# Mutating a nanobody against a DsrE/DsrF-like protein

The target was a DsrE/DsrF-like family protein from Alphaproteobacteria: MDVLLHITSPDAARIGASLGRALSEQGASWGCFLTNDGVKALVDPAFAVASKNAARVAVCEHSWDLHMAGLDCPVERGSQTVNSALMAEAGRVISL

The starting binder was a 122-residue nanobody: QVQLQESGGGLVQAGGSLRLSCAASGNTSGIFSAGWYRQAPGKEREFVASIIGGRVPEYADSVKGRFTISRDNAKNTVYLQMNSLKPEDTAVYYCAVLVLRGGSIRDADLYWGQGTQVTVSS

The site combined a helical stretch of the target, including K40, V43, P45, A48, V49 and K52, with loop residues such as M68, L71, P74 and V75. All three of the nanobody's binding loops (CDRs) and part of its framework met this largely nonpolar surface. Numbering runs sequentially along each chain and follows no antibody scheme.

Nothing was measured in a lab, so every structure and effect here is a computed prediction. Each candidate was made from, and compared with, the best design so far, called the parent sequence.

## D109S

Binder D109, in CDR3, had no stable contact with the target. The D109S variant was predicted to bind about on par with the parent sequence. Serine found no partner either, which probably explains the indifference, and the mutation was not kept.

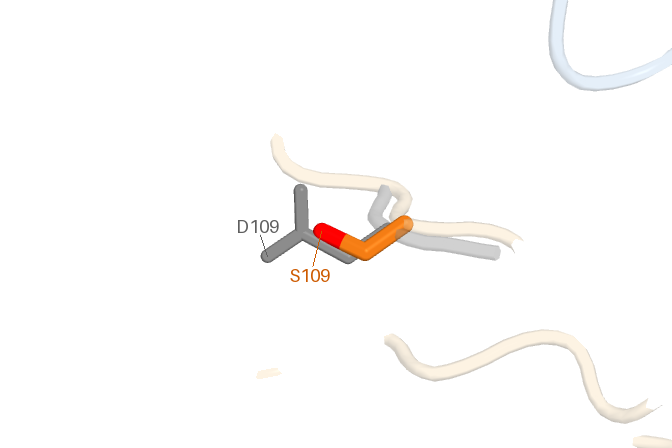
D109S, with no target residue near enough to draw; close-ups show old side chains in gray, new ones in orange and target residues in blue. Throughout, dashed lines are the polar contacts of just the one model drawn; only those that persist from model to model count as bonds in the text.

## R106W and L110W

In CDR3, R106 hydrogen-bonded to the backbone of target K52 and A54, while L110 rested on target P45 and V49. Putting tryptophan at both positions impaired predicted binding, and the pair was dropped. W110 kept the leucine's partners, but W106 lay against K52 without the hydrogen bonds. Their loss is a plausible cause, though neither mutation was tried alone.

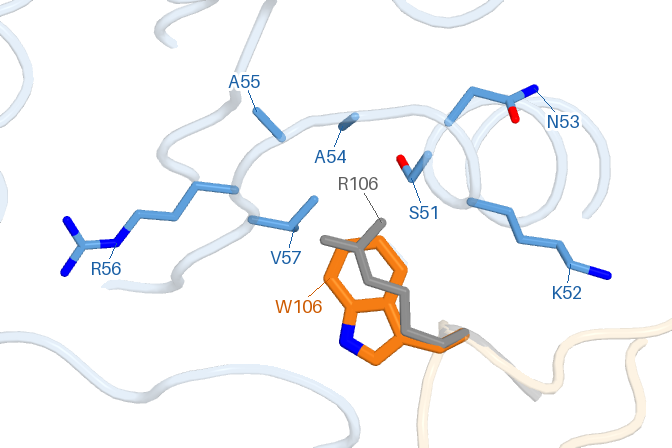
R106W beside target residues S51 through V57.

## I52Y

The binder's I52, in CDR2, touched target K40, V43, M68 and L71. The I52Y variant roughly kept its predicted affinity. Tyrosine gave up K40 but retained the nonpolar partners, suggesting that this patch had room for a ring without rewarding it. Isoleucine stayed.

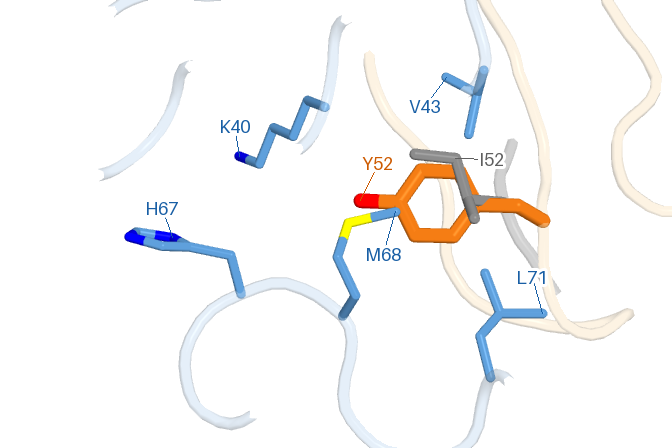
I52Y among target K40, V43, H67, M68 and L71.

## E58L and L110W

E58 in CDR2 formed a salt bridge with target K40, and L110 in CDR3 sat on target P45 and V49. With E58L and L110W, the binder's modelled hold tightened, and this candidate became the parent sequence.

L58 lay against target P10 and K40, and W110 against P45. Exposed salt bridges often contribute little, so nonpolar packing may have been the better use of position 58. The broad tryptophan ring also suits a proline surface, and the credit could belong to either mutation or both.

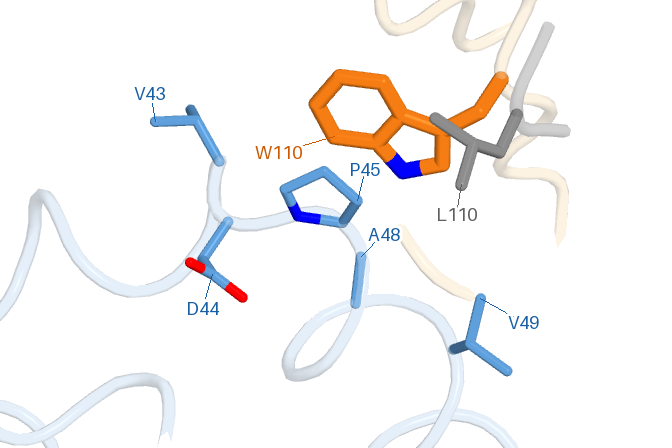
L110W near target V43, D44, P45, A48 and V49.

## R106H

Binder R106 now hydrogen-bonded to the backbone of target S51, K52 and A54. Once histidine took its place, the binder was predicted to bind more loosely, so arginine stayed. H106 bonded only to K52, and its shorter reach may have been a handicap in this parent sequence.

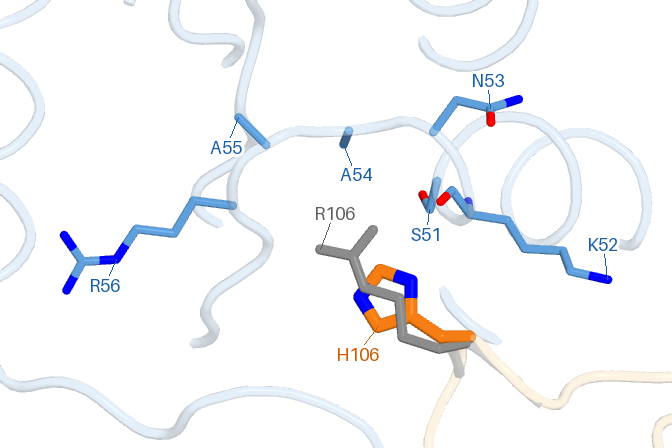
R106H alongside target residues S51 through R56.

## F32W and G53S

F32 in CDR1 nestled against target V43, W64 and P74, while G53 in CDR2 grazed target L71. The F32W and G53S variant was expected to bind more weakly than the parent sequence and was set aside.

W32 kept those partners and added a hydrogen bond to the backbone of target D72, while S53 still only brushed L71. Elsewhere, binder R55 lost its bond to target A69, and binder L58 left target P10. Disturbing CDR2 may have outweighed the gains.

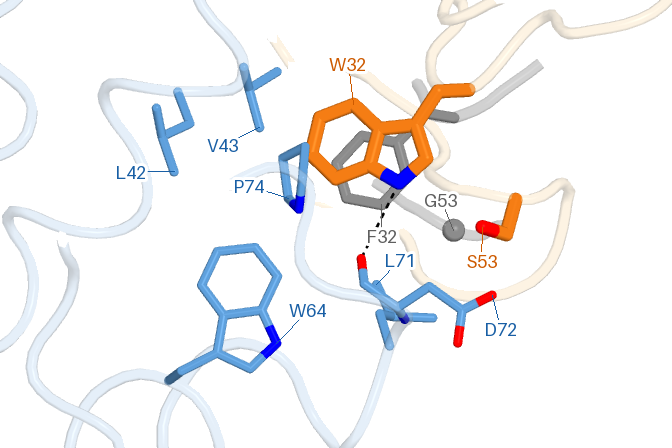
F32W and G53S with target V43, W64, L71, D72 and P74.

## F32W and A108E

This candidate paired the same mutation of F32, the binder's contact with target V43, W64 and P74, with one at CDR3's A108, whose backbone hydrogen-bonded to target K52. The variant lost a great deal of predicted affinity and was discarded.

E108 made a salt bridge with K52 in place of the backbone bond. Binder R106 also lost its bond to K52, and W32 did not touch target V43. The charge pair apparently failed to make up for the rearrangement, though either mutation could have caused the damage.

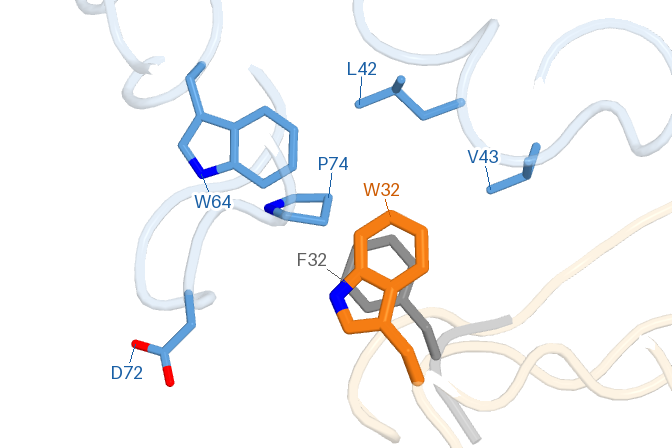
F32W with target L42, V43, W64, D72 and P74.

## V56Y and A108S

V56 in CDR2 leaned on target M68, and binder A108 held target K52 through its backbone. With V56Y and A108S, the computed hold loosened, and neither was kept.

S108 preserved the bond, while Y56 spread across target M68, A69 and L71 and bonded to the A69 backbone. However, binder I52, L58 and L98 lost target L71, P10 and V43, respectively. The bulky tyrosine may have gained contacts at its neighbors' expense, although the serine could also have hurt.

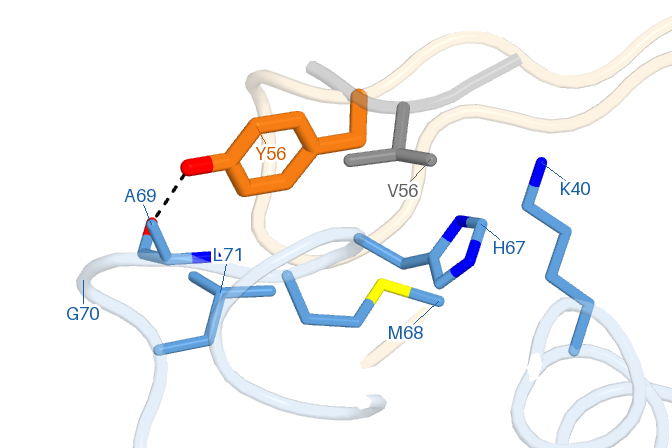
V56Y beside target K40 and H67 through L71.

## G54N and L98V

G54 in CDR2 had no lasting target contact, and L98 in CDR3 touched target V43. Once G54N and L98V were in place, the binder was predicted to bind more tightly, and both were carried forward.

N54 made no steady contact, while V98 met target P45. Binder F47 also reached P45, and binder S50 settled against target V43 and bonded to its backbone. In exchange, binder F32 left target V43 and W64, and binder L58 left target K40. The smaller valine may have let the helix reseat, but an indirect effect of N54 is also possible.

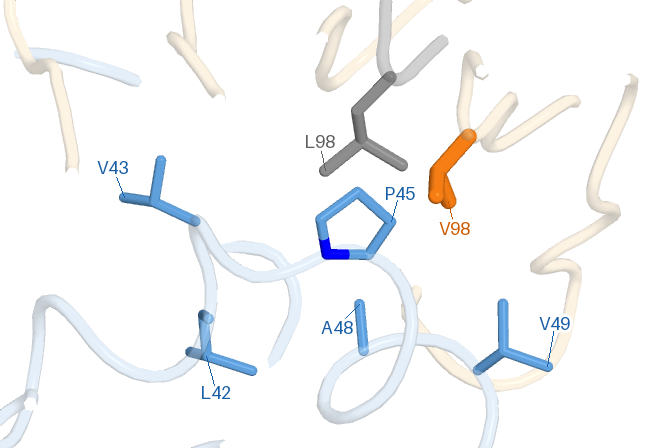
L98V near target L42, V43, P45, A48 and V49.

## A108S

Binder A108, still bonded through its backbone to target K52, was now mutated alone. The A108S variant was expected to bind more weakly than the parent sequence, so alanine stayed. The bond survived, and the contacts do not explain the decline.

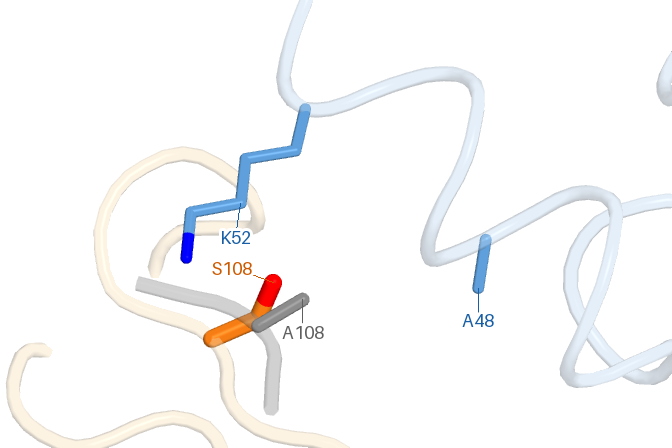
A108S next to target A48 and K52.

## W110Y

Binder W110 by now covered target P45, A46 and V49. W110Y sharply impaired modelled binding and was rejected. Tyrosine missed A46, and binder F47 and S50 lost their respective contacts with target P45 and V43. The larger, less polar tryptophan probably covered the helix better and supported the surrounding fit.

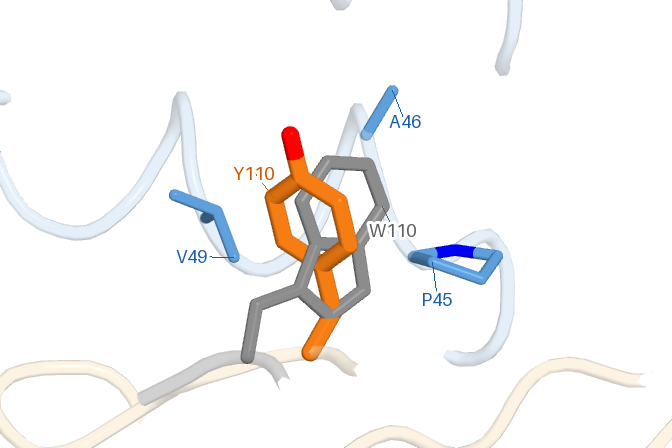
W110Y against target P45, A46 and V49.

## A108F

Phenylalanine was next to replace binder A108, the backbone partner of target K52. This variant lost much of its predicted affinity and was not kept. It yielded no reliable binding pose, so crowding by the ring is only a guess. Together with the serine result, it suggested a preference for a small, nonpolar side chain.

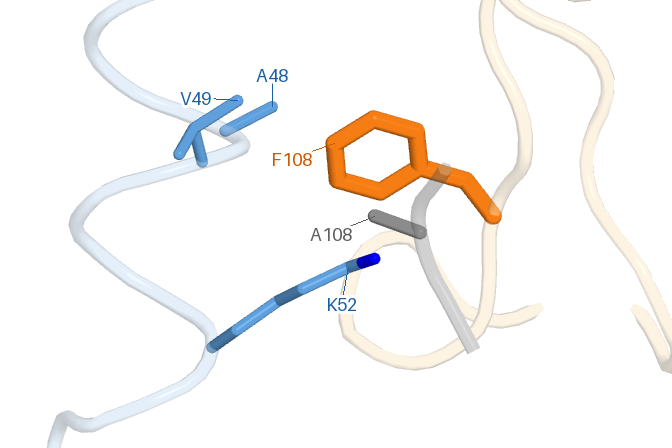
A108F with target A48, V49 and K52.

## R106H, with N54 and V98 present

In the current parent sequence, binder R106 bonded to the backbone of target K52, A54 and A55. With R106H, the predicted hold tightened, and this candidate became the parent sequence.

Histidine again bonded only to K52, so the contacts do not explain why a mutation that had hurt now helped. The two backgrounds differed only by G54N and L98V, which presumably changed what suited this position.

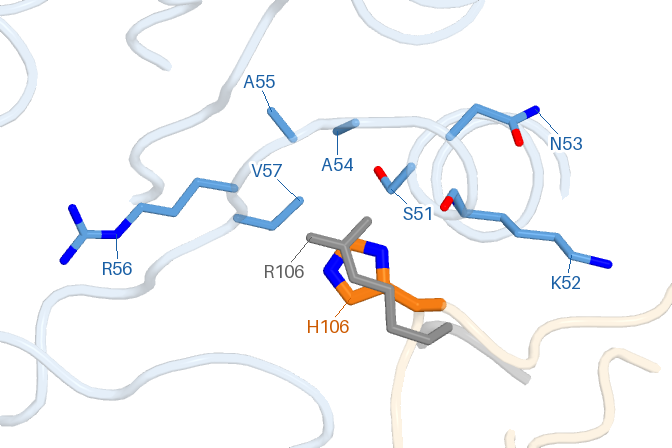
R106H beside target residues S51 through V57.

## F32E and L100T

Binder F32 touched target L42 and P74, and L100 in CDR3 also rested on P74. Once F32E and L100T were introduced, the binder was predicted to bind far more loosely, and the pair was dropped. No trustworthy pose emerged. A charged residue and a small polar one probably made poor cover for this nonpolar patch.

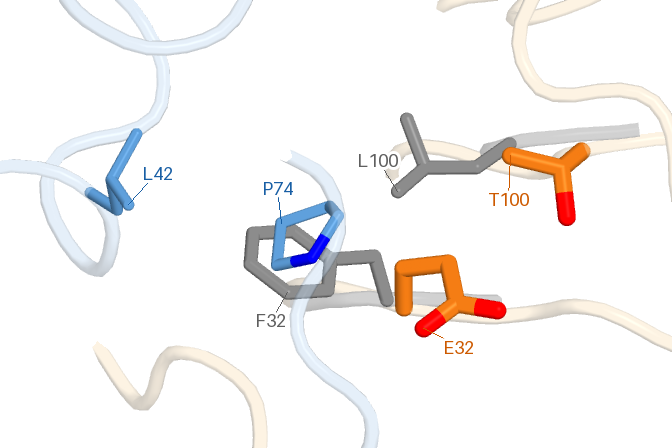
F32E and L100T laid onto the earlier design's pose, with target L42 and P74.

## L100M and I105L

In CDR3, L100 touched target P74, while I105 fitted against target A48, S51 and V75 and shared a backbone hydrogen bond with P74. The L100M and I105L variant was expected to bind far more weakly than the parent sequence and was discarded.

Those contacts all persisted, L105 added target K52 and V57, and binder Y37 gained hydrogen bonds. The contacts therefore offer no clear explanation, though side-chain shape may matter here as well as hydrophobicity.

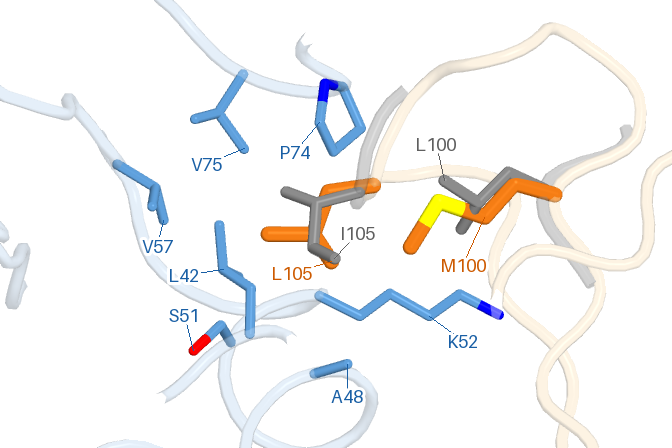
I105L and L100M among target A48, S51, K52, V57, P74 and V75.

## R55K and L100Q

R55 in CDR2 hydrogen-bonded to the backbone of target A69, and binder L100 lay on target P74. R55K with L100Q severely impaired predicted binding, leaving the parent sequence unchanged. There was no dependable pose to inspect. Glutamine may have been too polar for the proline, or lysine a poor substitute for arginine's hydrogen-bonding group.

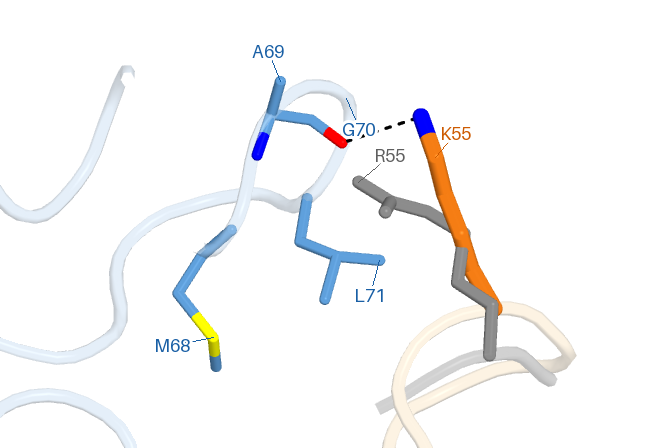
R55K near target M68, A69, G70 and L71.

## The resulting design

The best design carried G54N, E58L, L98V, R106H and L110W: QVQLQESGGGLVQAGGSLRLSCAASGNTSGIFSAGWYRQAPGKEREFVASIIGNRVPLYADSVKGRFTISRDNAKNTVYLQMNSLKPEDTAVYYCAVVVLRGGSIHDADWYWGQGTQVTVSS

It was predicted to bind far better than the starting nanobody, with a confidently modelled interface.

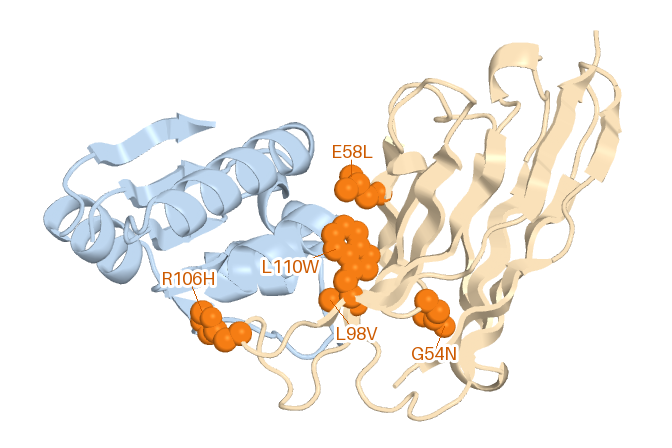
The final complex, with the target in pale blue, the binder in pale orange and the mutated side chains as orange spheres.

## What this target wants

The predictions favored nonpolar cover over the target's helix from V43 to V49. Binder Y37, F47, V98 and W110 gathered around target P45, with tryptophan clearly preferred to tyrosine at 110. Binder S50 bonded to the backbone of target V43, L58 reached target P10, and I52 and V56 covered target M68 and L71. The binder's L58, V98 and N54 each arrived in a pair, so their individual value is uncertain.

Around target P74, the predictions favored keeping the binder's hydrophobic F32, L100 and I105, although all were tested only in double mutants. At target K52, they favored a small alanine at binder position 108 and a hydrogen-bond donor at 106, arginine or histidine depending on the background. Binder D109 ended up in a salt bridge with that lysine, and binder R55 held the backbone of target A69.

The predictions argued against polar replacements around target P74 and bulky or polar residues at binder position 108. They also gave little reason to chase extra contacts, since several candidates gained a hydrogen bond or a salt bridge and still fared worse.